User: The target is a DUF6922 domain-containing protein from Puia dinghuensis, possibly just one domain of it, and the binder is a 91-residue minibinder.

Target sequence: MKNTLSPKNEAKSENPNLPPRLFWEFIYEKMKWQTGYETVIERVLDRGNDHEIEELIRFYGWDKVLMVLKDRPIYLMDHCIERACKLFGINKEDTVCYKRKVERGHGWL

Starting binder: NIKSETGLTKEQLKDKLELVKDIYDKVKDLSKEEARELLKKLIEQKKKYQKFYNKMKGKIDSDIPVEYLGELRWIVDILDEVIEILEKKAQ

Predicted starting complex, target first:
Amino acid sequence: MKNTLSPKNEAKSENPNLPPRLFWEFIYEKMKWQTGYETVIERVLDRGNDHEIEELIRFYGWDKVLMVLKDRPIYLMDHCIERACKLFGINKEDTVCYKRKVERGHGWL
Amino acid sequence: NIKSETGLTKEQLKDKLELVKDIYDKVKDLSKEEARELLKKLIEQKKKYQKFYNKMKGKIDSDIPVEYLGELRWIVDILDEVIEILEKKAQ
């Protein structure tokens, strides 16, 4: 009965279960998941499916993903902002990314 | 020097990526005539960025910032999606 100690730190040191296809320009095995969290969160919110967003939230936690959505200068397509804001139960008008898009306007047309 | 190969800095690529995301958001609202005009421009833009991507990808490896290559590909991917939408509207 002495072979019972299991390592318990895998959740903090593990990689998220996110597909390499979202990060193909990176060397996937060398990804800095903790220091690069803002890039990862933006990428998944912008190009990930619902399951990948669920994994994003499991890995970083609800509060960190929400903070990036609200307060960081990421840049998402409109339907991605709508999806994320619906998921987190917030108004898109309260996010930096939406405010940036409103201020930018449609001068490219 | 990456700028000498494409003429664009990393910051200019990021600005371009944000612009193509803006285009993606608005293409469904364009008139048929507006879609036809934009389609001509975006086909040329896609050819340009596809050539940039192919050139940078072909130079191999670690001398090219991975983020730069990824932003080129992302721009091409979004342009592909936008062009598909515009082709349907222009019919």
């Amino acid at each position: 009965m002495k072979n019972t100690l299991s390592p318990k730190n895998e959740a903090k040191s593990e990689n998220p279960n996110l597909p390499p296809r979202l990060f193909w320009e990176f060397i996937y095995e060398k990804m800095k998941w903790q220091t690069g969290y803002e890039t990862v969160i933006e990428r998944v919110l912008d190009r990930g499916n619902d399951h990948e967003i669920e994994e994003l939230i499991r890995f970083y936690g609800w509060d960190k993903v929400l903070m990036v959505l609200k307060d960081r200068p990421i840049y998402l397509m409109d339907h991605c902002i709508e999806r994320a804001c619906k998921l987190f139960g917030i108004n898109k008008e309260d996010t930096v990314c939406y405010k940036r898009k409103v201020e930018r306007g449609h001068g490219w047309l | 020097n990456i700028k000498s190969e494409t003429g664009l800095t990393k910051e200019q690529l990021k600005d371009k990526l944000e612009l193509v995301k803006d285009i993606y958001d608005k293409v469904k609202d364009l008139s048929k005539e507006e879609a036809r005009e934009l389609l001509k421009k975006l086909i040329e833009q896609k050819k340009k960025y596809q050539k940039f991507y192919n050139k940078m990808k072909g130079k191999i490896d670690s001398d090219i910032p991975v983020e730069y290559l990824g932003e080129l590909r992302w721009i091409v991917d979004i342009l592909d999606e936008v062009i598909e939408i515009l082709e349907k509207k222009a019919q």

What is the site like?

Reply: The target offers charged helical residues, including Arg47, Arg100, Lys101 and Arg104, alongside loops bearing Trp24, Tyr75, Met77 and Trp108. The binder meets them mainly with helices 2 and 4. All structures and outcomes here are computed predictions about the interface, not measurements.

User: Each trial alters the running best, initially the starting binder. What does swapping lysine 26 to arginine, in helix 2, do to the interaction?

Reply: Nothing notable; the predicted interaction holds. Like lysine, arginine lies against target His106 and Trp108. It adds a hydrogen bond to His106 without evident benefit, and the swap is not kept.

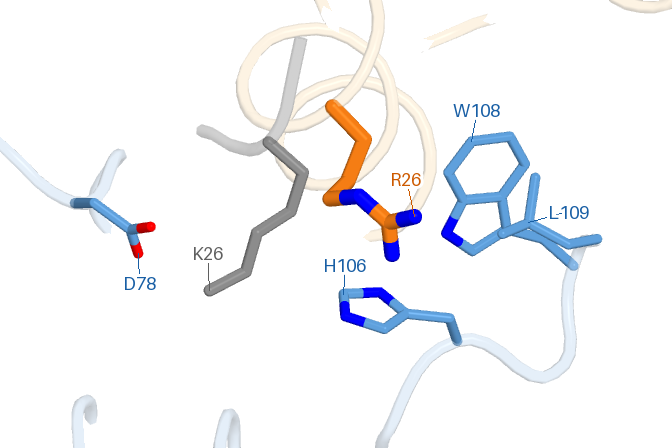
Lysine 26 to arginine near target Asp78, His106, Trp108 and Leu109, with the old side chain gray, the new one orange and target residues blue. Throughout, dashed lines are the polar contacts of just the one model drawn; only those that persist from model to model count as bonds in the text.

User: What happens to binding with arginine 73 to methionine, isoleucine 78 to glycine and glutamate 81 to leucine, all in helix 4?

Reply: It likely drops sharply, and the binder cannot be placed reliably. Originally, Arg73 rests on target Trp24, while Ile78 grazes target Arg47 and Glu81 forms a salt bridge with it. Losing that charge pair could hurt, as could a helix-weakening glycine, but the effects cannot be separated.

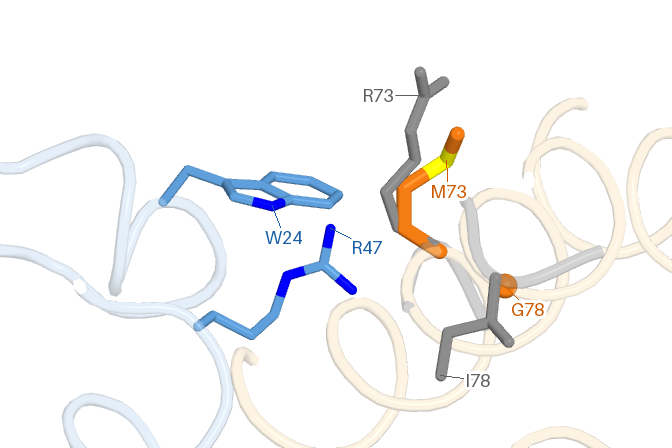
Arginine 73 to methionine and isoleucine 78 to glycine, overlaid on the earlier pose, near target Trp24 and Arg47.

User: Does pairing lysine 26 to arginine with glutamate 67 to tyrosine, in helix 4, improve complementarity?

Reply: No, predicted binding worsens greatly, with no dependable pose. Arg26 alone is tolerated, so suspicion falls on Tyr67 or the combination. Glu67 has no steady target contact, leaving the cause unclear.

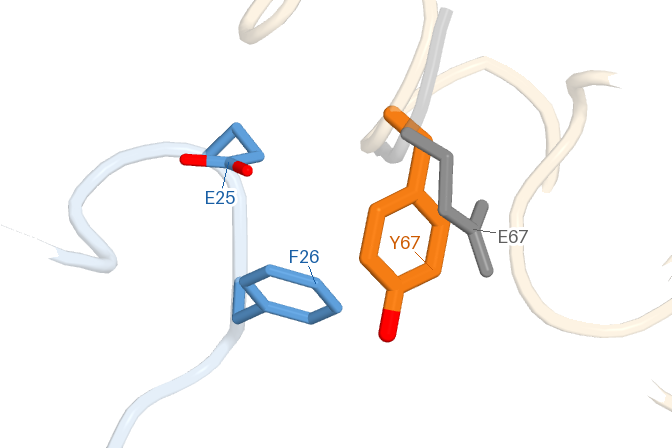
Glutamate 67 to tyrosine, overlaid on the earlier pose, near target Glu25 and Phe26.

User: Does arginine 73 to tryptophan retain, exceed or fall short of the running best's binding?

Reply: It retains it in the prediction. Either side chain lies against target Trp24, suggesting that this contact needs no positive charge. Binder Asp77 gains a salt bridge to target Arg47, while binder Trp74 leaves target Asp46. Arg73 stays.

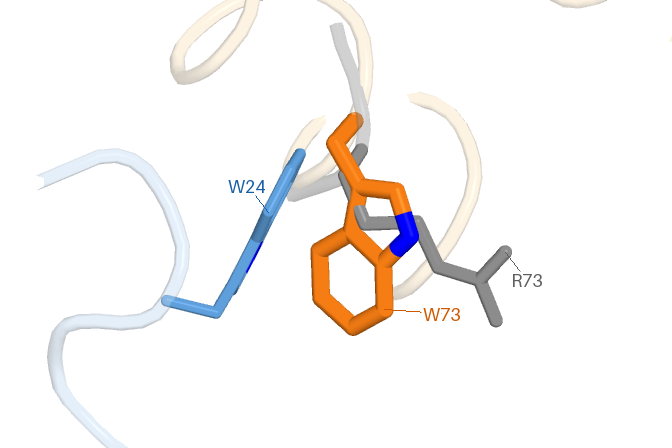
Arginine 73 to tryptophan beside target Trp24.

User: True or false: aspartate 25 to glutamate, in helix 2, strengthens binding.

Reply: False; predicted binding gets much weaker, and no trustworthy pose emerges. Asp25 nestles against target Met77 and Asp78, hydrogen-bonds to Asp78's backbone despite their like charges, and pairs with target Lys101. Glutamate keeps the charge, so its extra length probably spoils a precise fit.

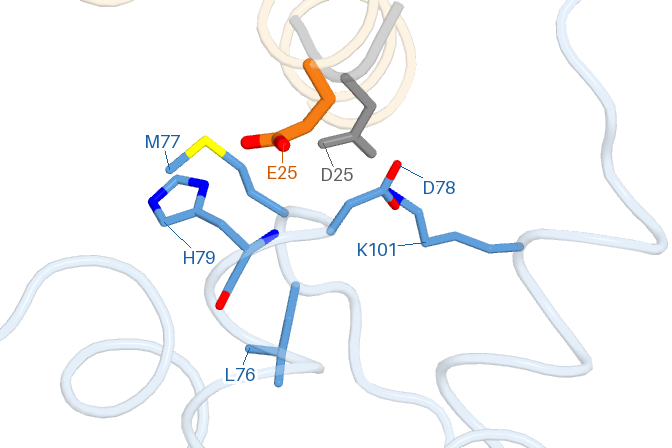
Aspartate 25 to glutamate among target Leu76, Met77, Asp78, His79 and Lys101.

User: How would you describe the impact of tyrosine 24 to lysine, in helix 2, with leucine 38 to phenylalanine, in helix 3?

Reply: Strongly negative, most likely. Tyr24 covers target Met77 and His79, whereas lysine reaches only Met77. Phe38 keeps leucine's contact with target Trp108, but binder Glu81 loses its bridge to target Arg47. The missing tyrosine ring may matter, though neither swap is isolated.

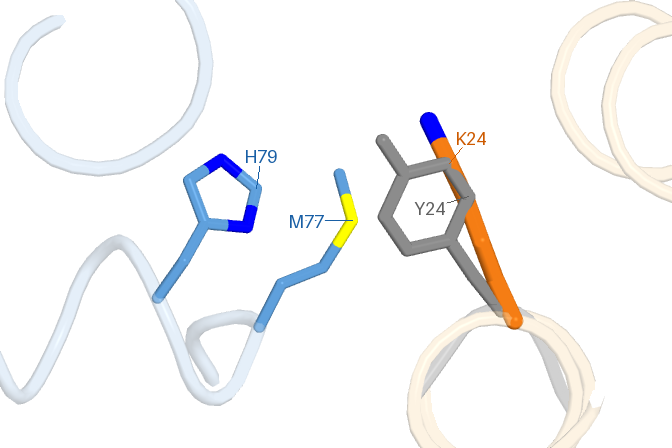
Tyrosine 24 to lysine beside target Met77 and His79.

User: Say what aspartate 25 to tyrosine does to the interaction.

Reply: It is predicted to loosen it severely, leaving the binder's placement uncertain. A bulky neutral ring cannot replace the salt bridge to target Lys101, and probably crowds the spot beside target Asp78 where even glutamate is poorly tolerated.

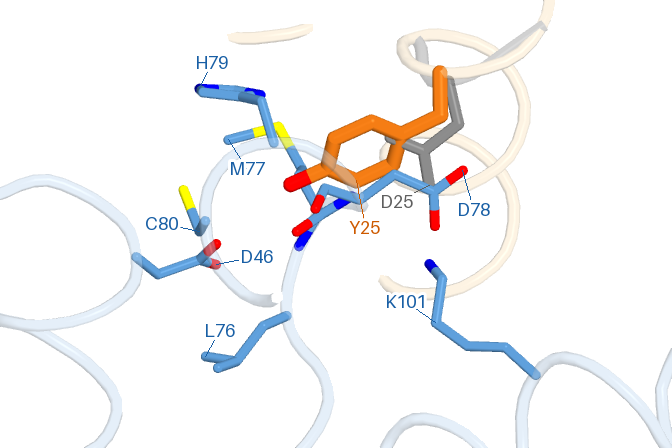
Aspartate 25 to tyrosine, overlaid on the earlier pose, near target Asp46, Met77, Asp78, His79 and Lys101.

User: What happens to binding with glutamine 45 to histidine, in helix 3?

Reply: It likely goes up, and this variant becomes the running best. Neither side chain touches the target steadily here. Binder Leu69 gains contact with target Glu25, but the contacts do not show how histidine helps.

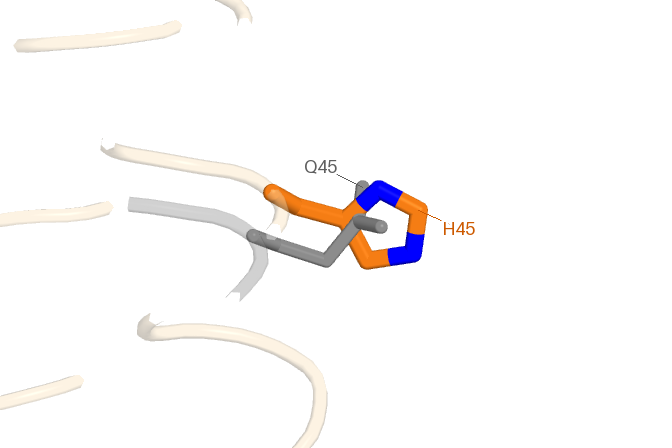
Glutamine 45 to histidine, with no target residue close enough to draw.

User: Do aspartate 15 to glycine and aspartate 25 to alanine, both in helix 2, improve complementarity?

Reply: No, modelled binding is far worse, without a credible pose. The swaps remove the acids that pair with target Arg104 and Lys101, respectively. Both losses plausibly hurt against this positive patch, in unknown proportions.

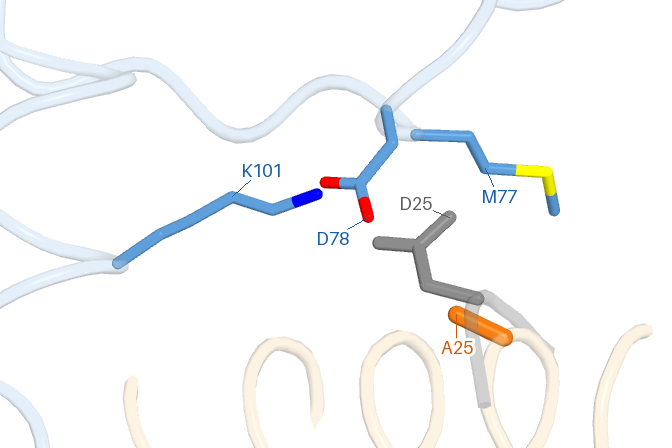
Aspartate 25 to alanine near target Met77, Asp78 and Lys101.

User: Does valine 66 to methionine, in helix 4, match, exceed or fall short of the running best?

Reply: Its predicted binding falls short. Both residues touch target Glu25, but binder Leu69 loses that contact and binder Trp74 leaves target Glu42. The longer side chain may nudge the helix out of position.

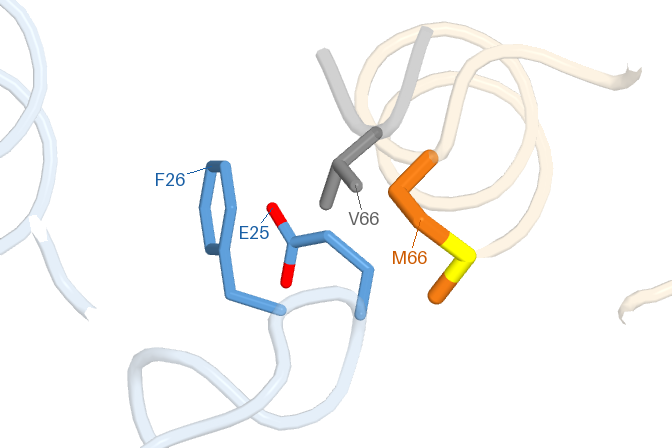
Valine 66 to methionine beside target Glu25 and Phe26.

User: True or false: glutamate 81 to glutamine strengthens binding.

Reply: False; it is expected to weaken it. Glutamine is similar in size but neutral, and the salt bridge to target Arg47 disappears, so the charge appears to matter. Binder Leu69 and Trp74 also lose contact with target Glu25 and Glu42, respectively.

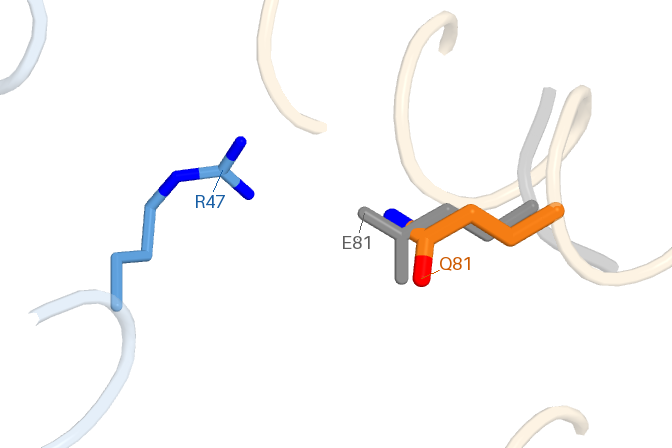
Glutamate 81 to glutamine beside target Arg47.

User: What is the impact of arginine 73 to histidine?

Reply: Negligible, most likely, so Arg73 stays. Histidine also rests on target Trp24, although binder Leu69 slips off target Glu25. This position seems to accept flat side chains of different sizes.

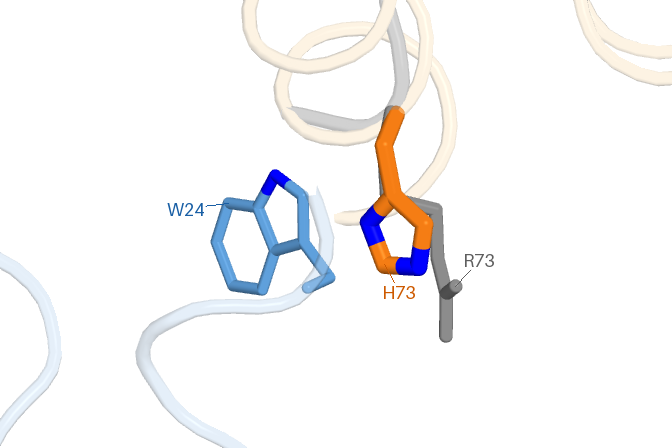
Arginine 73 to histidine beside target Trp24.

User: What do aspartate 22 to tryptophan, in helix 2, and glycine 70 to tryptophan, in helix 4, do to the interaction?

Reply: They loosen it drastically in the prediction, and no convincing pose remains. Asp22 hydrogen-bonds to target Tyr75 and bridges target Lys101 and Arg104, while Gly70 just brushes target Trp24 and Glu25. Tryptophan removes the charge at 22 and could crowd either spot.

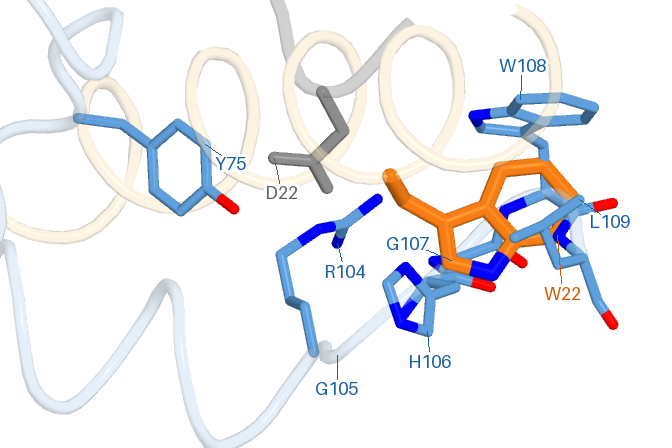
Aspartate 22 to tryptophan, overlaid on the earlier pose, near target Tyr75, Arg104, His106 and Trp108.

User: What happens to binding with glutamate 18 to leucine, in helix 2?

Reply: It likely goes down. Leucine still lies against target Tyr75 and Arg104, but cannot form glutamate's salt bridges to target Arg100 and Arg104. Packing alone apparently cannot replace charge pairing here.

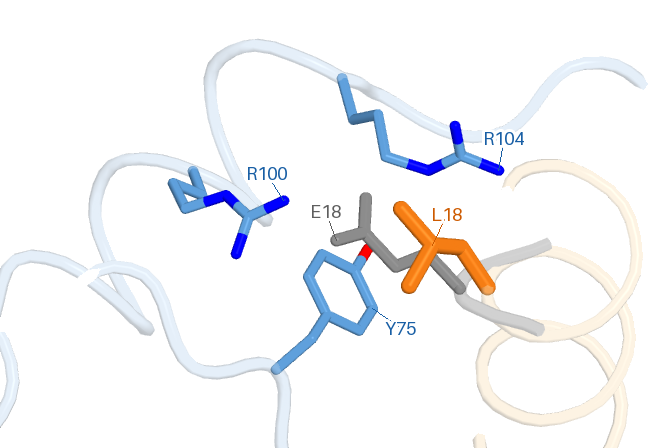
Glutamate 18 to leucine beside target Tyr75, Arg100 and Arg104.

User: Do lysine 26 to leucine, leucine 38 to phenylalanine and glutamate 81 to alanine improve complementarity?

Reply: No, computed binding worsens greatly, and the pose is unreliable. Lys26 and Leu38 both touch target Trp108, so reshaping them may disturb that packing. Alanine also gives up the bridge to target Arg47, a loss that already appears costly with glutamine.

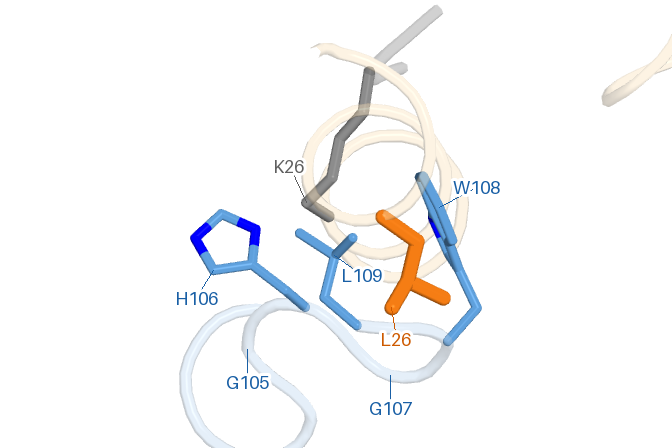
Lysine 26 to leucine, overlaid on the earlier pose, near target His106, Trp108 and Leu109.

User: How do aspartate 15 to phenylalanine, aspartate 22 to glutamate and, in helix 4, aspartate 77 to leucine together compare with the running best?

Reply: Predicted binding falls far short. Phe15 trades a salt bridge with target Arg104 for packing and a backbone hydrogen bond. Glu22 keeps target Tyr75 and Arg104 but loses Lys101. Leu77 settles on target Trp24, which aspartate only skims. The new packing seemingly cannot repay the lost charge pairs, though no single swap can be blamed.

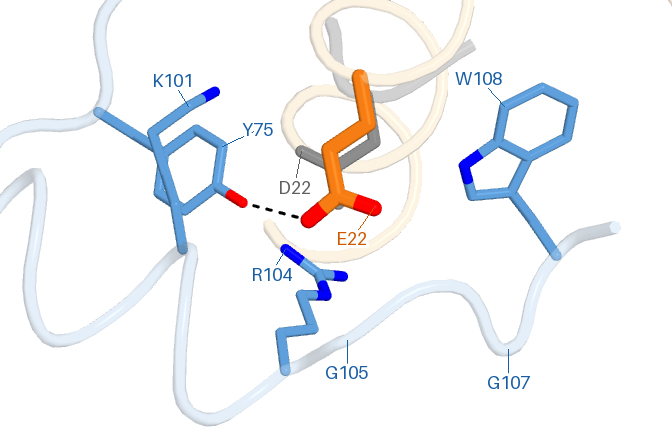
Aspartate 22 to glutamate near target Tyr75, Lys101, Arg104 and Trp108.

User: True or false: tyrosine 24 to lysine with aspartate 25 to alanine strengthens binding.

Reply: False; predicted binding is much weaker, with no well-defined pose. The pair removes the ring covering target Met77 and His79 and the acid engaging target Asp78's backbone and Lys101, probably undermining that whole patch.

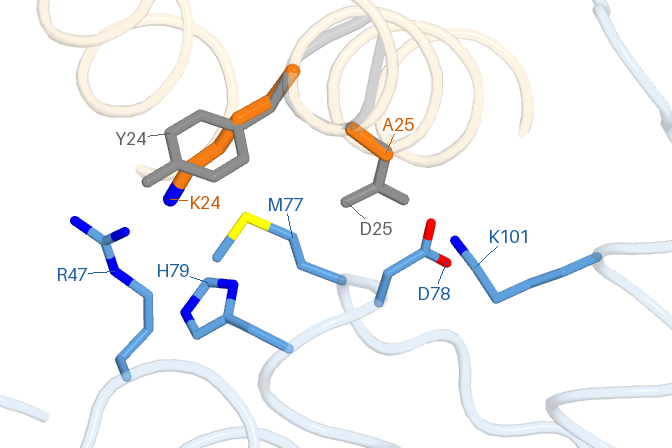
Aspartate 25 to alanine and tyrosine 24 to lysine, overlaid on the earlier pose, near target Met77, Asp78, His79 and Lys101.

User: How would you describe the impact of arginine 73 to phenylalanine with aspartate 77 to glutamate?

Reply: Positive, most likely, and both join His45 in the running best. Phe73 keeps the contact with target Trp24, while Glu77 has no steady partner. Binder Trp74 gives up target Trp24, Glu42 and Asp46 but hydrogen-bonds to Glu25, and binder Ile78 reaches target Met77. Since other rings at 73 bring no gain, this rearrangement may be the explanation.

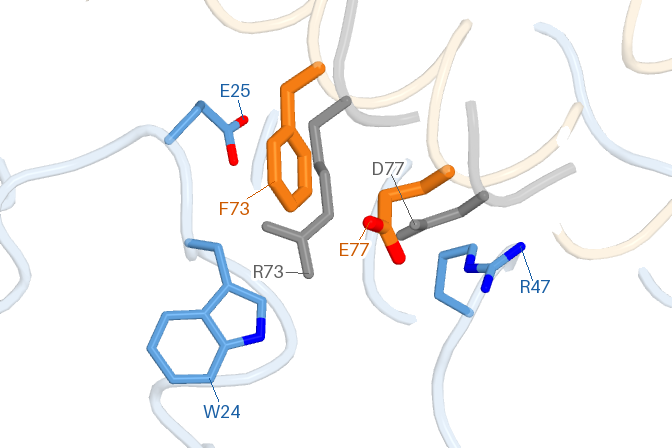
Arginine 73 to phenylalanine and aspartate 77 to glutamate near target Trp24, Glu25 and Arg47.

User: Say what isoleucine 23 to alanine in helix 2, isoleucine 60 to glutamine in a loop, and leucine 69 to arginine in helix 4 do to the interaction.

Reply: They tighten the modelled interaction, and all are kept. Ala23 still touches target Trp108, and position 60 remains without a steady contact. Arg69 lies against the oppositely charged target Glu25, which leucine only grazes. Binder Leu19, Leu42 and Met56 gain contacts with target Arg104, Leu109 and Trp24, respectively. The smaller alanine may let the target's end loop settle closer, but the credit is shared.

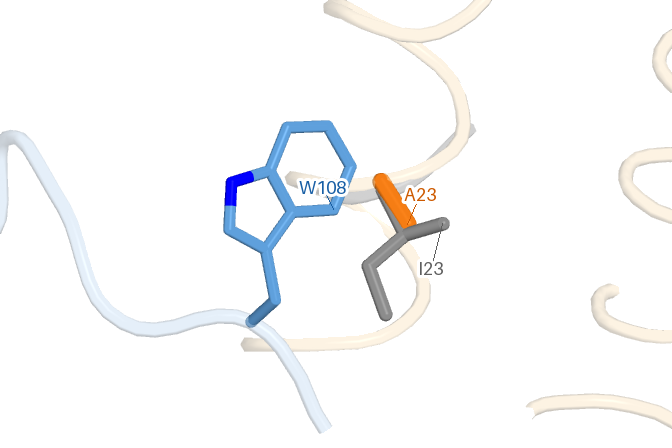
Isoleucine 23 to alanine beside target Trp108.

User: Which design is best overall?

Reply: This last one, carrying Ala23, His45, Gln60, Arg69, Phe73 and Glu77. It is predicted to bind far better than the start, with a confidently modelled interface in which His45 now touches target Leu109.

Final binder: NIKSETGLTKEQLKDKLELVKDAYDKVKDLSKEEARELLKKLIEHKKKYQKFYNKMKGKQDSDIPVEYRGELFWIVEILDEVIEILEKKAQ

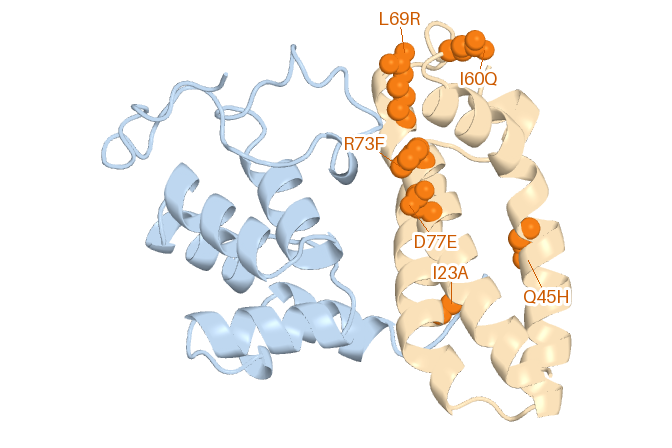
The final complex, with the target pale blue, the binder pale orange and side chains that differ from the start as orange spheres.

User: What does this target want from a binder?

Reply: The predictions favor acids at binder positions 15, 18, 22 and 25, facing target Arg100, Lys101 and Arg104, and at 81, facing target Arg47. Single swaps support Glu18, Glu81 and especially the short Asp25. Evidence for Asp15, Asp22 and the Tyr24 ring over target Met77 and His79 comes only from combined swaps.

Around this core, they favor a flat side chain at 73 against target Trp24, compact Val66 near target Glu25, and His45. Ala23 by target Trp108 and Arg69 by target Glu25 are favored as part of a group. Binder Lys21 and Trp74 stay at the interface but are never varied.

They argue against lengthening Asp25, trading salt bridges for nonpolar packing, and, less certainly, adding bulky rings at 22, 38, 67 or 70.